Antibody Fv variants against an HPr domain-containing protein

The starting design was an antibody Fv modelled against a mostly helical face of an HPr domain-containing protein from Bacillota. Nothing here was measured: all structures and binding effects were predicted by computation.

Target sequence: MRERKIKMTPAEVQNFVNEASKCDFDIDISYNHYIVDAKSILGVMGLDFRSILTLQYAGHNDEFERYVSRLAIA

Starting design: VH: QVQLQESGAGLVKPSETLSLTCGVAGGSISGYHWSWIRQPPGKGLEWIGEIDDDGIKYYNPSLKSRVTISVDTSKSQFSLKLSSVTAADTAVYYCARAPYGRDSGLKMDYWGQGTLVTVSS VL: DIQMTQSPSILSASVGDRVTITCRASQSVLNWLAWYQQKPGKAPTLVIYDASKLASGVPSRFSGTESGTEFTLTISSLQPDDFATYYCQQTFGIPFTFGQGTKLEIK

Computed backbone of the complex, before any changes:
Amino acid sequence: MRERKIKMTPAEVQNFVNEASKCDFDIDISYNHYIVDAKSILGVMGLDFRSILTLQYAGHNDEFERYVSRLAIA
Amino acid sequence: QVQLQESGAGLVKPSETLSLTCGVAGGSISGYHWSWIRQPPGKGLEWIGEIDDDGIKYYNPSLKSRVTISVDTSKSQFSLKLSSVTAADTAVYYCARAPYGRDSGLKMDYWGQGTLVTVSS
Amino acid sequence: DIQMTQSPSILSASVGDRVTITCRASQSVLNWLAWYQQKPGKAPTLVIYDASKLASGVPSRFSGTESGTEFTLTISSLQPDDFATYYCQQTFGIPFTFGQGTKLEIK
Repeated sequence: MRERKIKMTPAEVQNFVNEASKCDFDIDISYNHYIVDAKSILGVMGLDFRSILTLQYAGHNDEFERYVSRLAIA
Repeated sequence: QVQLQESGAGLVKPSETLSLTCGVAGGSISGYHWSWIRQPPGKGLEWIGEIDDDGIKYYNPSLKSRVTISVDTSKSQFSLKLSSVTAADTAVYYCARAPYGRDSGLKMDYWGQGTLVTVSS
Repeated sequence: DIQMTQSPSILSASVGDRVTITCRASQSVLNWLAWYQQKPGKAPTLVIYDASKLASGVPSRFSGTESGTEFTLTISSLQPDDFATYYCQQTFGIPFTFGQGTKLEIK
């Protein structure tokens, strides 16, 4: 299980969901008590983009890892 | 400041493996991605791949079946192996440091001087 | 792969000129675009990152802008040191493709 701390702007949401949707494994993104499917545009749009978001997944996709590394916090 | 230097054989026979090392001096290997880029003589730049802090590797899909990038933190080095080379792999090979993340962006801020590798029988 | 198309391929200009080099992405790359300068026999050096931010030590006569999928590098008053080949690179999607280059020559 890989965990990443990220920040995302509203302008980045569609591309994030697109990259997550190309993965053949489940990806969860969370803030506090909310856990949403990273492949759901509506779910991701409901997150608090002012906060640090937690990304969790158990698979590997080169494009997704590279995209997430741009959004990473330390 | 940080300095990168490529080293390795400048002549490689067809079908053999191209092997290069990039030495990193004057800075930490941790906290960055480490990239390989090549440039055939008189032509443009091609990104080969990179390795991140966690050892995750990212390869150009056109080369992925032939390329291996690795890092040796104890020697402050990272390396490139490209198997089954042909004349099309003749190029100047560069190593580069790539900062990442929200505040740094993605870029290649320091480059080695480059080393020419010729594939010839 | 995301194609990066630069124009012009060759640009002739004089010291003091304002010059503009364009790079167009085949799809959205957000602002995840860098510009590099390369002199003959030398490695590329970073000029602009995140489409518009100057790299450390780069003179303020260099600037970058974006509009949709079109990116522009501008040199406001060309100096002798600026004659070089310029490459854009997107870092949105693997592989991180470069444009084919623009050679900026002395007129």

Numbering runs sequentially along each chain. Antibody residues are marked VH or VL, and all others belong to the target.

At the start, the CDR-H3 loop lay along target residues Ser69 to Ile73, with VH Arg102 reaching across to Lys7 and Glu12. VH Tyr58, VH Leu106, VL Ile94 and VL Phe96 gathered around Arg66, while VL Asp50 paired with Arg70. VL Trp32 and VL Phe92 rested against Tyr67.

Round 1 combined VH Tyr100Leu and VL Ile94His. The tyrosine had touched Ser69, and the isoleucine Asp62 and Arg66. Predicted binding was greatly reduced, so the start remained the running best. The variant could not be placed reliably on the target, and neither mutation could be blamed alone.

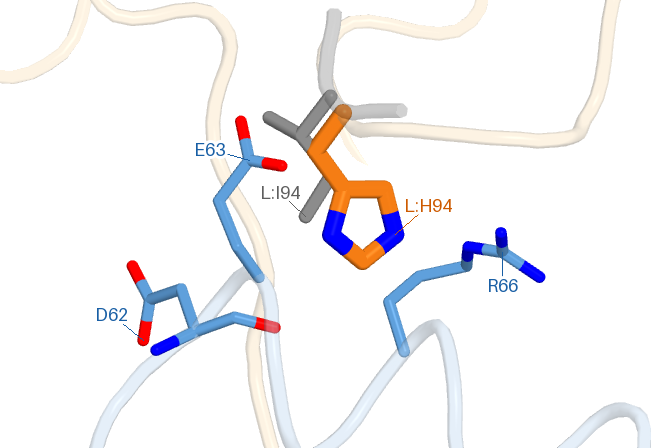
VL Ile94His is shown with the old side chain in gray, the new in orange, and target Asp62, Glu63 and Arg66 in blue. These views use one predicted model apiece and draw its polar contacts as dashes; some don't hold up in repeat predictions, and the text doesn't count them.

Round 2 paired VH Leu106Glu with VL Phe92Tyr. The leucine had lain against Arg66 and Arg70, and the phenylalanine against Asn15 and Tyr67. This variant ranked far higher and became the running best. The glutamate formed a salt bridge with Arg66 while still touching Arg70, and the tyrosine kept the ring's contacts and added a hydrogen bond to Glu19. Both plausibly supplied partners for charged target groups, though this round could not divide the credit.

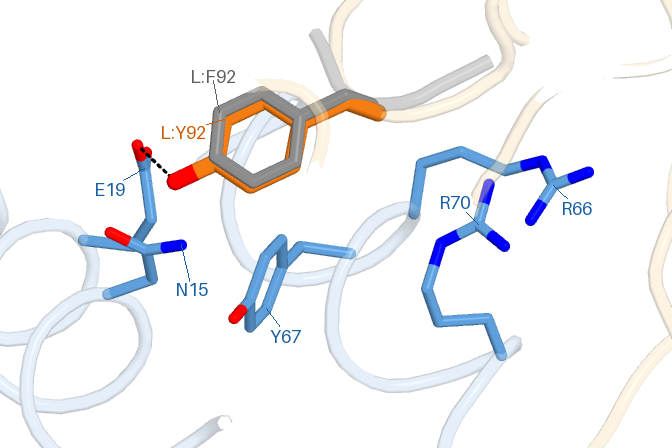
VL Phe92Tyr is shown with target Asn15, Glu19 and Tyr67.

Round 3 tried VH His33Gln, where the histidine had packed against Arg66. The change was computed to be unfavorable and was dropped. Glutamine hydrogen-bonded to Arg66, but among other shifts, packing on Leu71 and Ile73 was lost. A new hydrogen bond may not repay the loss of a ring's flat surface.

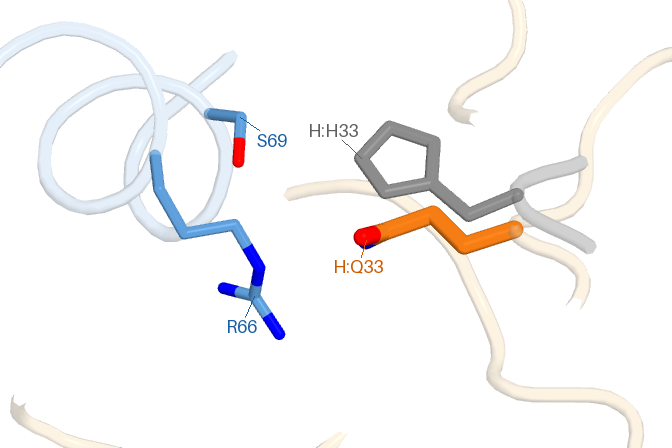
VH His33Gln appears beside target Arg66 and Ser69.

Round 4 made VH Gly101Ser, at a glycine that only grazed Ser69, Arg70 and Ala72. The variant ranked far below the running best. No dependable pose emerged, but the loop may need glycine's small size or unusual backbone freedom.

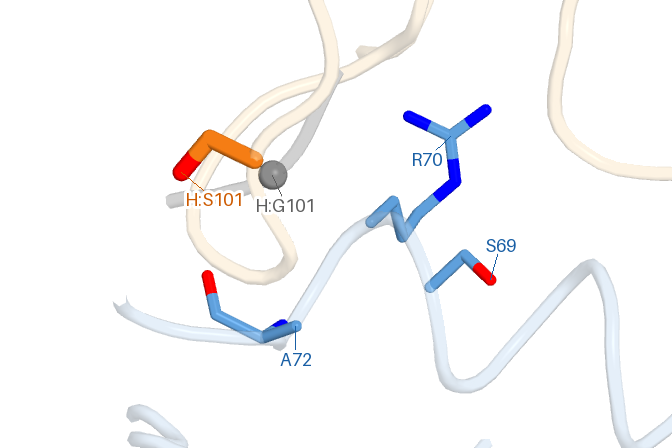
VH Gly101Ser is drawn with target Ser69, Arg70 and Ala72.

Round 5 joined VH Arg102Leu to VL Ile94Asp. The arginine had a salt bridge to Glu12, hydrogen bonds to the target backbone and packing on Lys7, Leu71 and Ile73; the isoleucine touched Arg66. Together the mutations were expected to hurt badly. The resulting pose was uncertain. Losing the arginine's polar contacts was a plausible cause, but the aspartate could also have contributed.

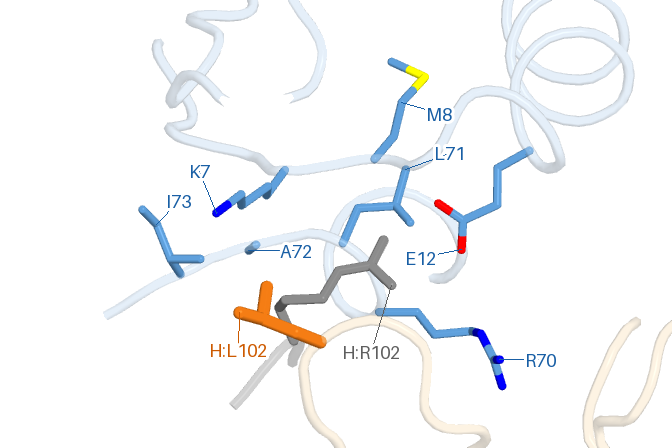
VH Arg102Leu is shown with target Lys7, Glu12, Leu71 and Ile73.

Round 6 introduced VL Phe96Tyr at a ring resting on Arg66. Predicted binding was reduced. The tyrosine turned to Arg70 and hydrogen-bonded there, while Arg66 lost its contact with VH His33 and its salt bridge with VH Glu50. The added hydroxyl seemed to unsettle the cluster around Arg66.

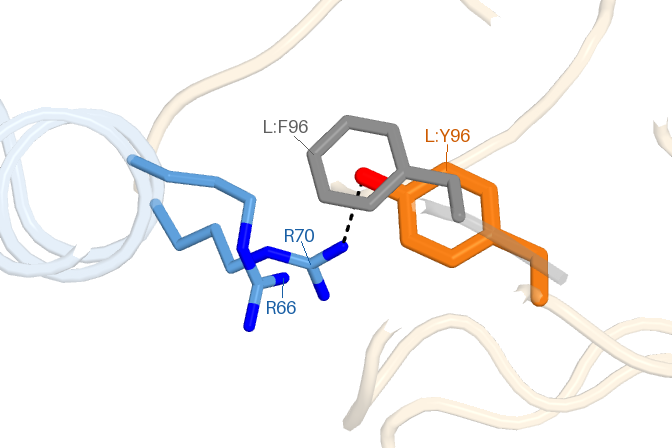
VL Phe96Tyr appears with target Arg66 and Arg70.

Round 7 combined VH Asp54Asn and VH Tyr100Phe. The aspartate had formed a salt bridge with Arg2, and the tyrosine had touched Ser69. The pair was computed to be strongly unfavorable. Without a trustworthy pose, contacts could not show whether the lost charge, the lost hydroxyl or both mattered.

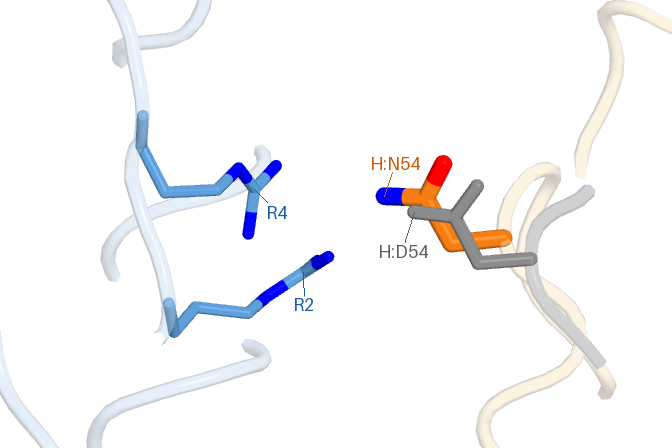
VH Asp54Asn is drawn with target Arg2 and Arg4.

Round 8 tested VH His33Phe, again replacing the histidine against Arg66. Predicted binding improved, and this became the running best, with both round 2 mutations retained. Phenylalanine kept the Arg66 contact. Elsewhere, VL Ser28 gained a hydrogen bond to Asn15 and VL Ile94 reached Glu63, although VH Asp54 lost its bridge to Arg2. Taken with the glutamine result, this suggested that an aromatic face suits the arginine's flat guanidinium group and aliphatic stem better than a flexible amide does.

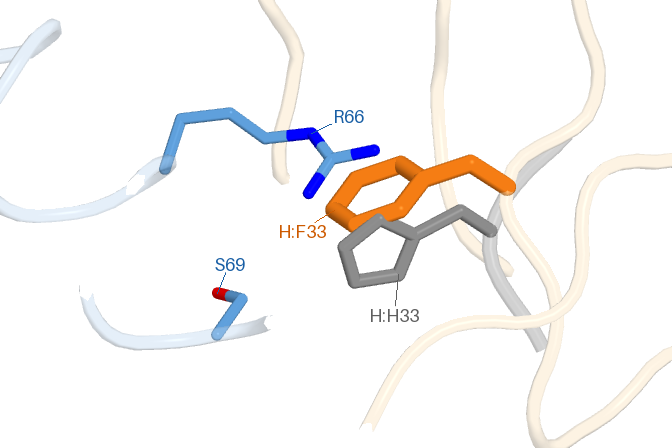
VH His33Phe appears beside target Arg66 and Ser69.

Round 9 made VL Leu30Gln, where leucine had leaned on Glu12 and Asn15. It ranked far lower than the new running best. Glutamine hydrogen-bonded to Asn15 and Tyr67, but left Glu12, and both VL Ser28 and VL Tyr92 lost hydrogen bonds to Asn15. It probably competed for a partner that its neighbours already satisfied.

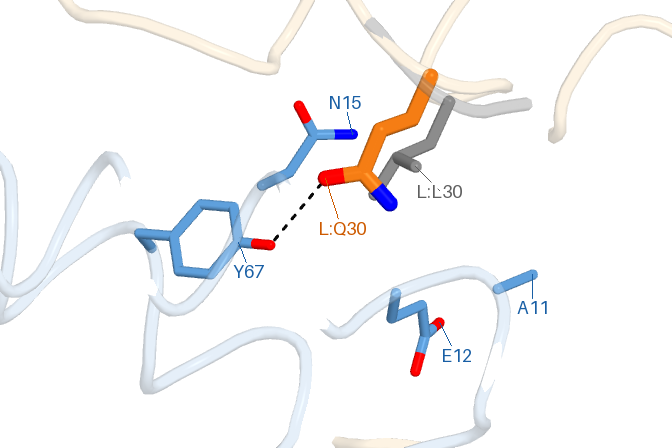
VL Leu30Gln is shown with target Glu12, Asn15 and Tyr67.

Round 10 tried VL Trp32Leu at an indole spanning Tyr67, Arg70 and Leu71. Predicted binding fell sharply. Leucine reached only Arg70, which also traded its salt bridge with VL Asp50 for one with VH Glu106. The smaller side chain apparently could not cover this broad patch.

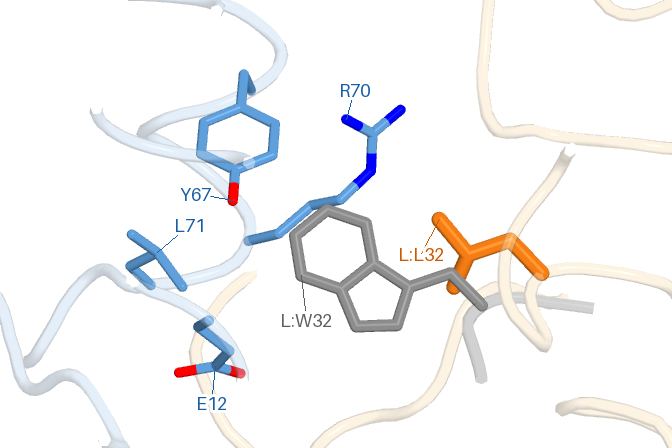
VL Trp32Leu is drawn with target Tyr67, Arg70 and Leu71.

Round 11 paired VH Gly101Ala with VL Tyr92Leu. The glycine had shared a backbone hydrogen bond with Ser69, while the tyrosine had bonded to Asn15 and Glu19 and packed on Tyr67. The combination was computed to be highly unfavorable. It gave no reliable pose, so crowding in CDR-H3 and loss of the tyrosine's contacts both remained possible causes.

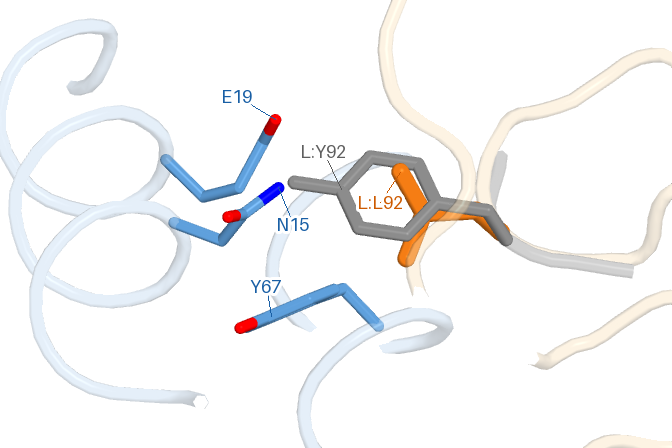
VL Tyr92Leu appears with target Asn15, Glu19 and Tyr67.

Round 12 tested VH Arg102Gln alone, at the arginine linking Lys7 and Glu12 with the stretch from Arg70 to Ile73. The mutation was expected to hurt greatly. Glutamine preserved the hydrogen bonds to the target backbone but lost the Glu12 salt bridge and the Ile73 contact. Arginine's charge and reach therefore seemed important, and the leucine in round 5 had lacked both too.

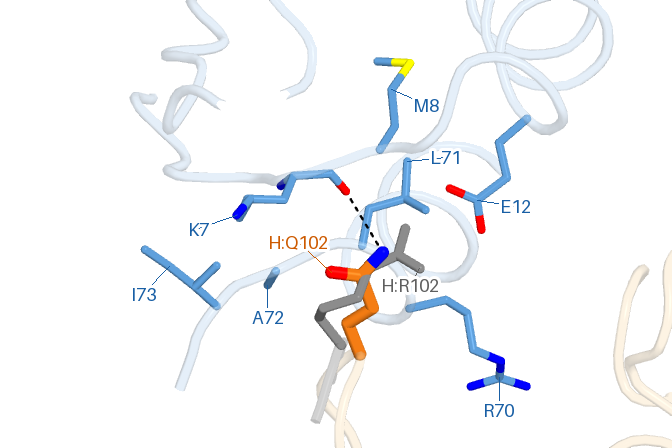
VH Arg102Gln is shown with target Lys7, Glu12, Leu71 and Ile73.

Round 13 introduced VH Tyr58Trp, where tyrosine had lain across Asp62, Glu65 and Arg66. The variant ranked much lower. Tryptophan kept those contacts and added a hydrogen bond to the Asp62 backbone, so local contacts did not explain the result. VL lost hydrogen bonds to Asn15 and packing on Leu71, hinting that the larger ring shifted the whole Fv.

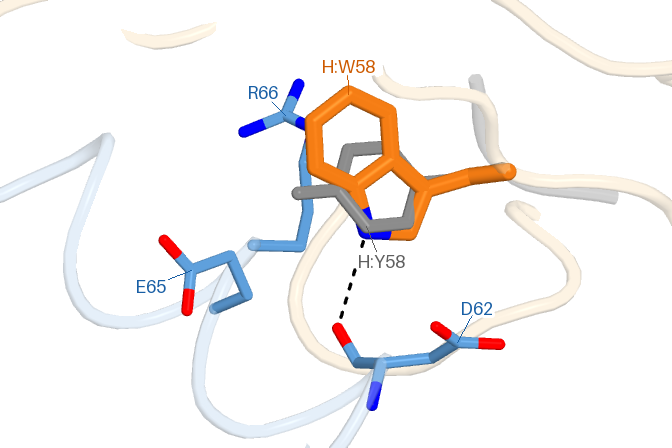
VH Tyr58Trp is drawn with target Asp62, Glu65 and Arg66.

Round 14 made VL Ser28Arg, at the serine hydrogen-bonded to Asn15. Predicted binding was reduced. Arginine also bonded to Asn15, and only the contact between VL Ile94 and Glu63 disappeared, leaving the cause unclear.

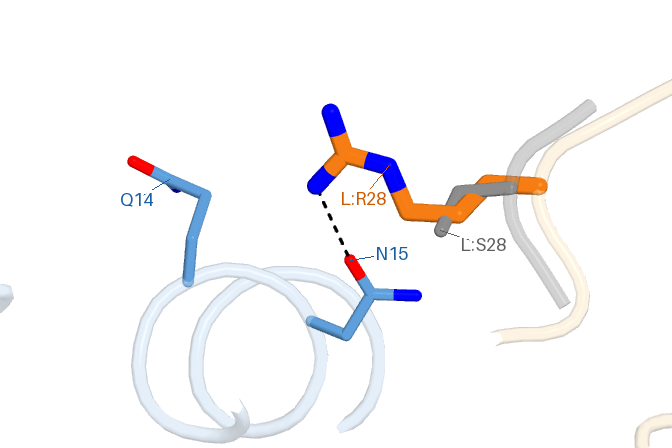
VL Ser28Arg appears beside target Gln14 and Asn15.

Round 15 tried VL Tyr92Phe, removing the hydroxyl from a residue that bonded to Asn15 and Glu19 and touched Tyr67. This was computed to be strongly unfavorable. Phenylalanine retained only packing on Asn15, and losses elsewhere included the salt bridge from VH Lys64 to Asp62. As a single mutation, it isolated the hydroxyl's value in this design, which probably lay in anchoring the ring to its polar partners.

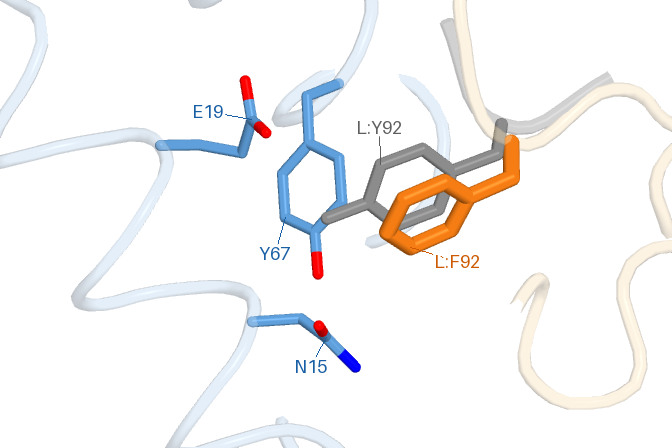
VL Tyr92Phe is shown with target Asn15, Glu19 and Tyr67.

Round 16 tested VL Ser28Thr, adding a methyl group to the serine that bonded to Asn15. It ranked below the running best. Threonine lost the hydrogen bond and scarcely reached Asn15, perhaps because branching turned its hydroxyl away.

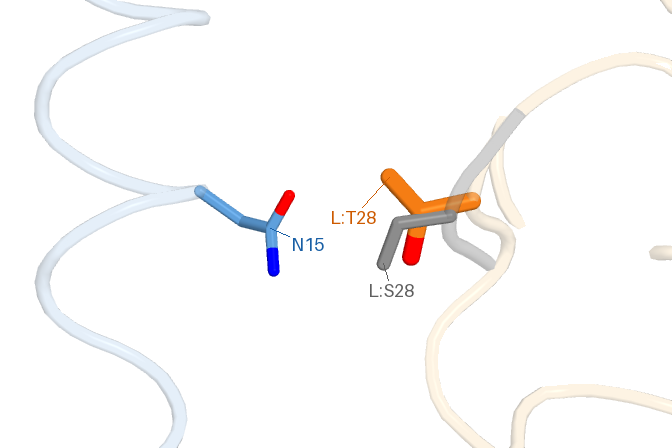
VL Ser28Thr is drawn with target Asn15.

Round 17 introduced VH Gly105Lys at a glycine in faint contact with Arg70. Predicted binding was greatly reduced. The variant had no well-defined placement, though a long, positive side chain might have crowded the loop or repelled Arg70.

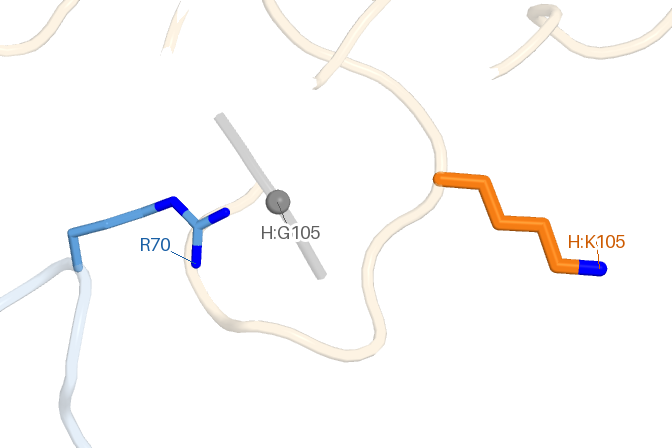
VH Gly105Lys appears beside target Arg70.

The best design overall came from round 8. It carried VH His33Phe, VH Leu106Glu and VL Phe92Tyr, ranked far higher than the start, and had a confidently predicted interface.

Final design: VH: QVQLQESGAGLVKPSETLSLTCGVAGGSISGYFWSWIRQPPGKGLEWIGEIDDDGIKYYNPSLKSRVTISVDTSKSQFSLKLSSVTAADTAVYYCARAPYGRDSGEKMDYWGQGTLVTVSS VL: DIQMTQSPSILSASVGDRVTITCRASQSVLNWLAWYQQKPGKAPTLVIYDASKLASGVPSRFSGTESGTEFTLTISSLQPDDFATYYCQQTYGIPFTFGQGTKLEIK

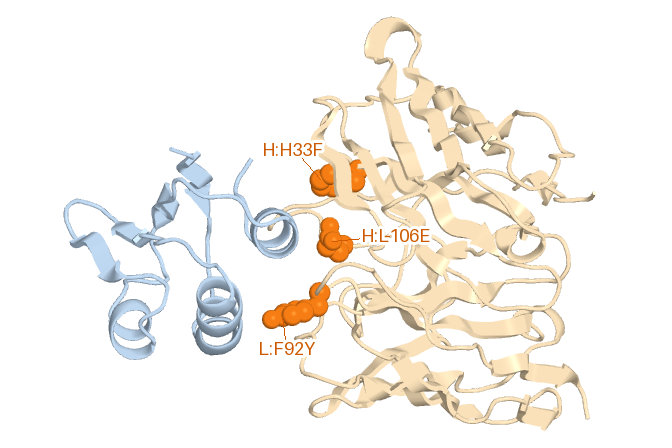
The final complex shows the target in pale blue and the Fv in pale orange, with side chains that differ from the start as orange spheres.

Against this target, the predictions favored surrounding Arg66 and Arg70 with aromatic rings and acids. For Arg66, that meant VH Phe33, VH Tyr58 and VL Phe96 alongside VH Glu50 and VH Glu106, although neither glutamate was tested alone. For Arg70, it meant VL Asp50 and the broad ring of VL Trp32, which also covered Tyr67 and Leu71. On the other helix, the predictions favored the long, positive VH Arg102 for Glu12 and the hydroxyl-bearing ring of VL Tyr92 for Asn15 and Glu19, supported by small, polar VL Ser28 and nonpolar VL Leu30.

The predictions argued against adding side chains at VH Gly101 or VH Gly105, shrinking VL Trp32, enlarging VH Tyr58 or VL Ser28, and removing the charge of VH Arg102. They also disfavored new hydrogen bonds that came at the expense of existing contacts, as seen at VH positions 33 and 58 and VL positions 30 and 96.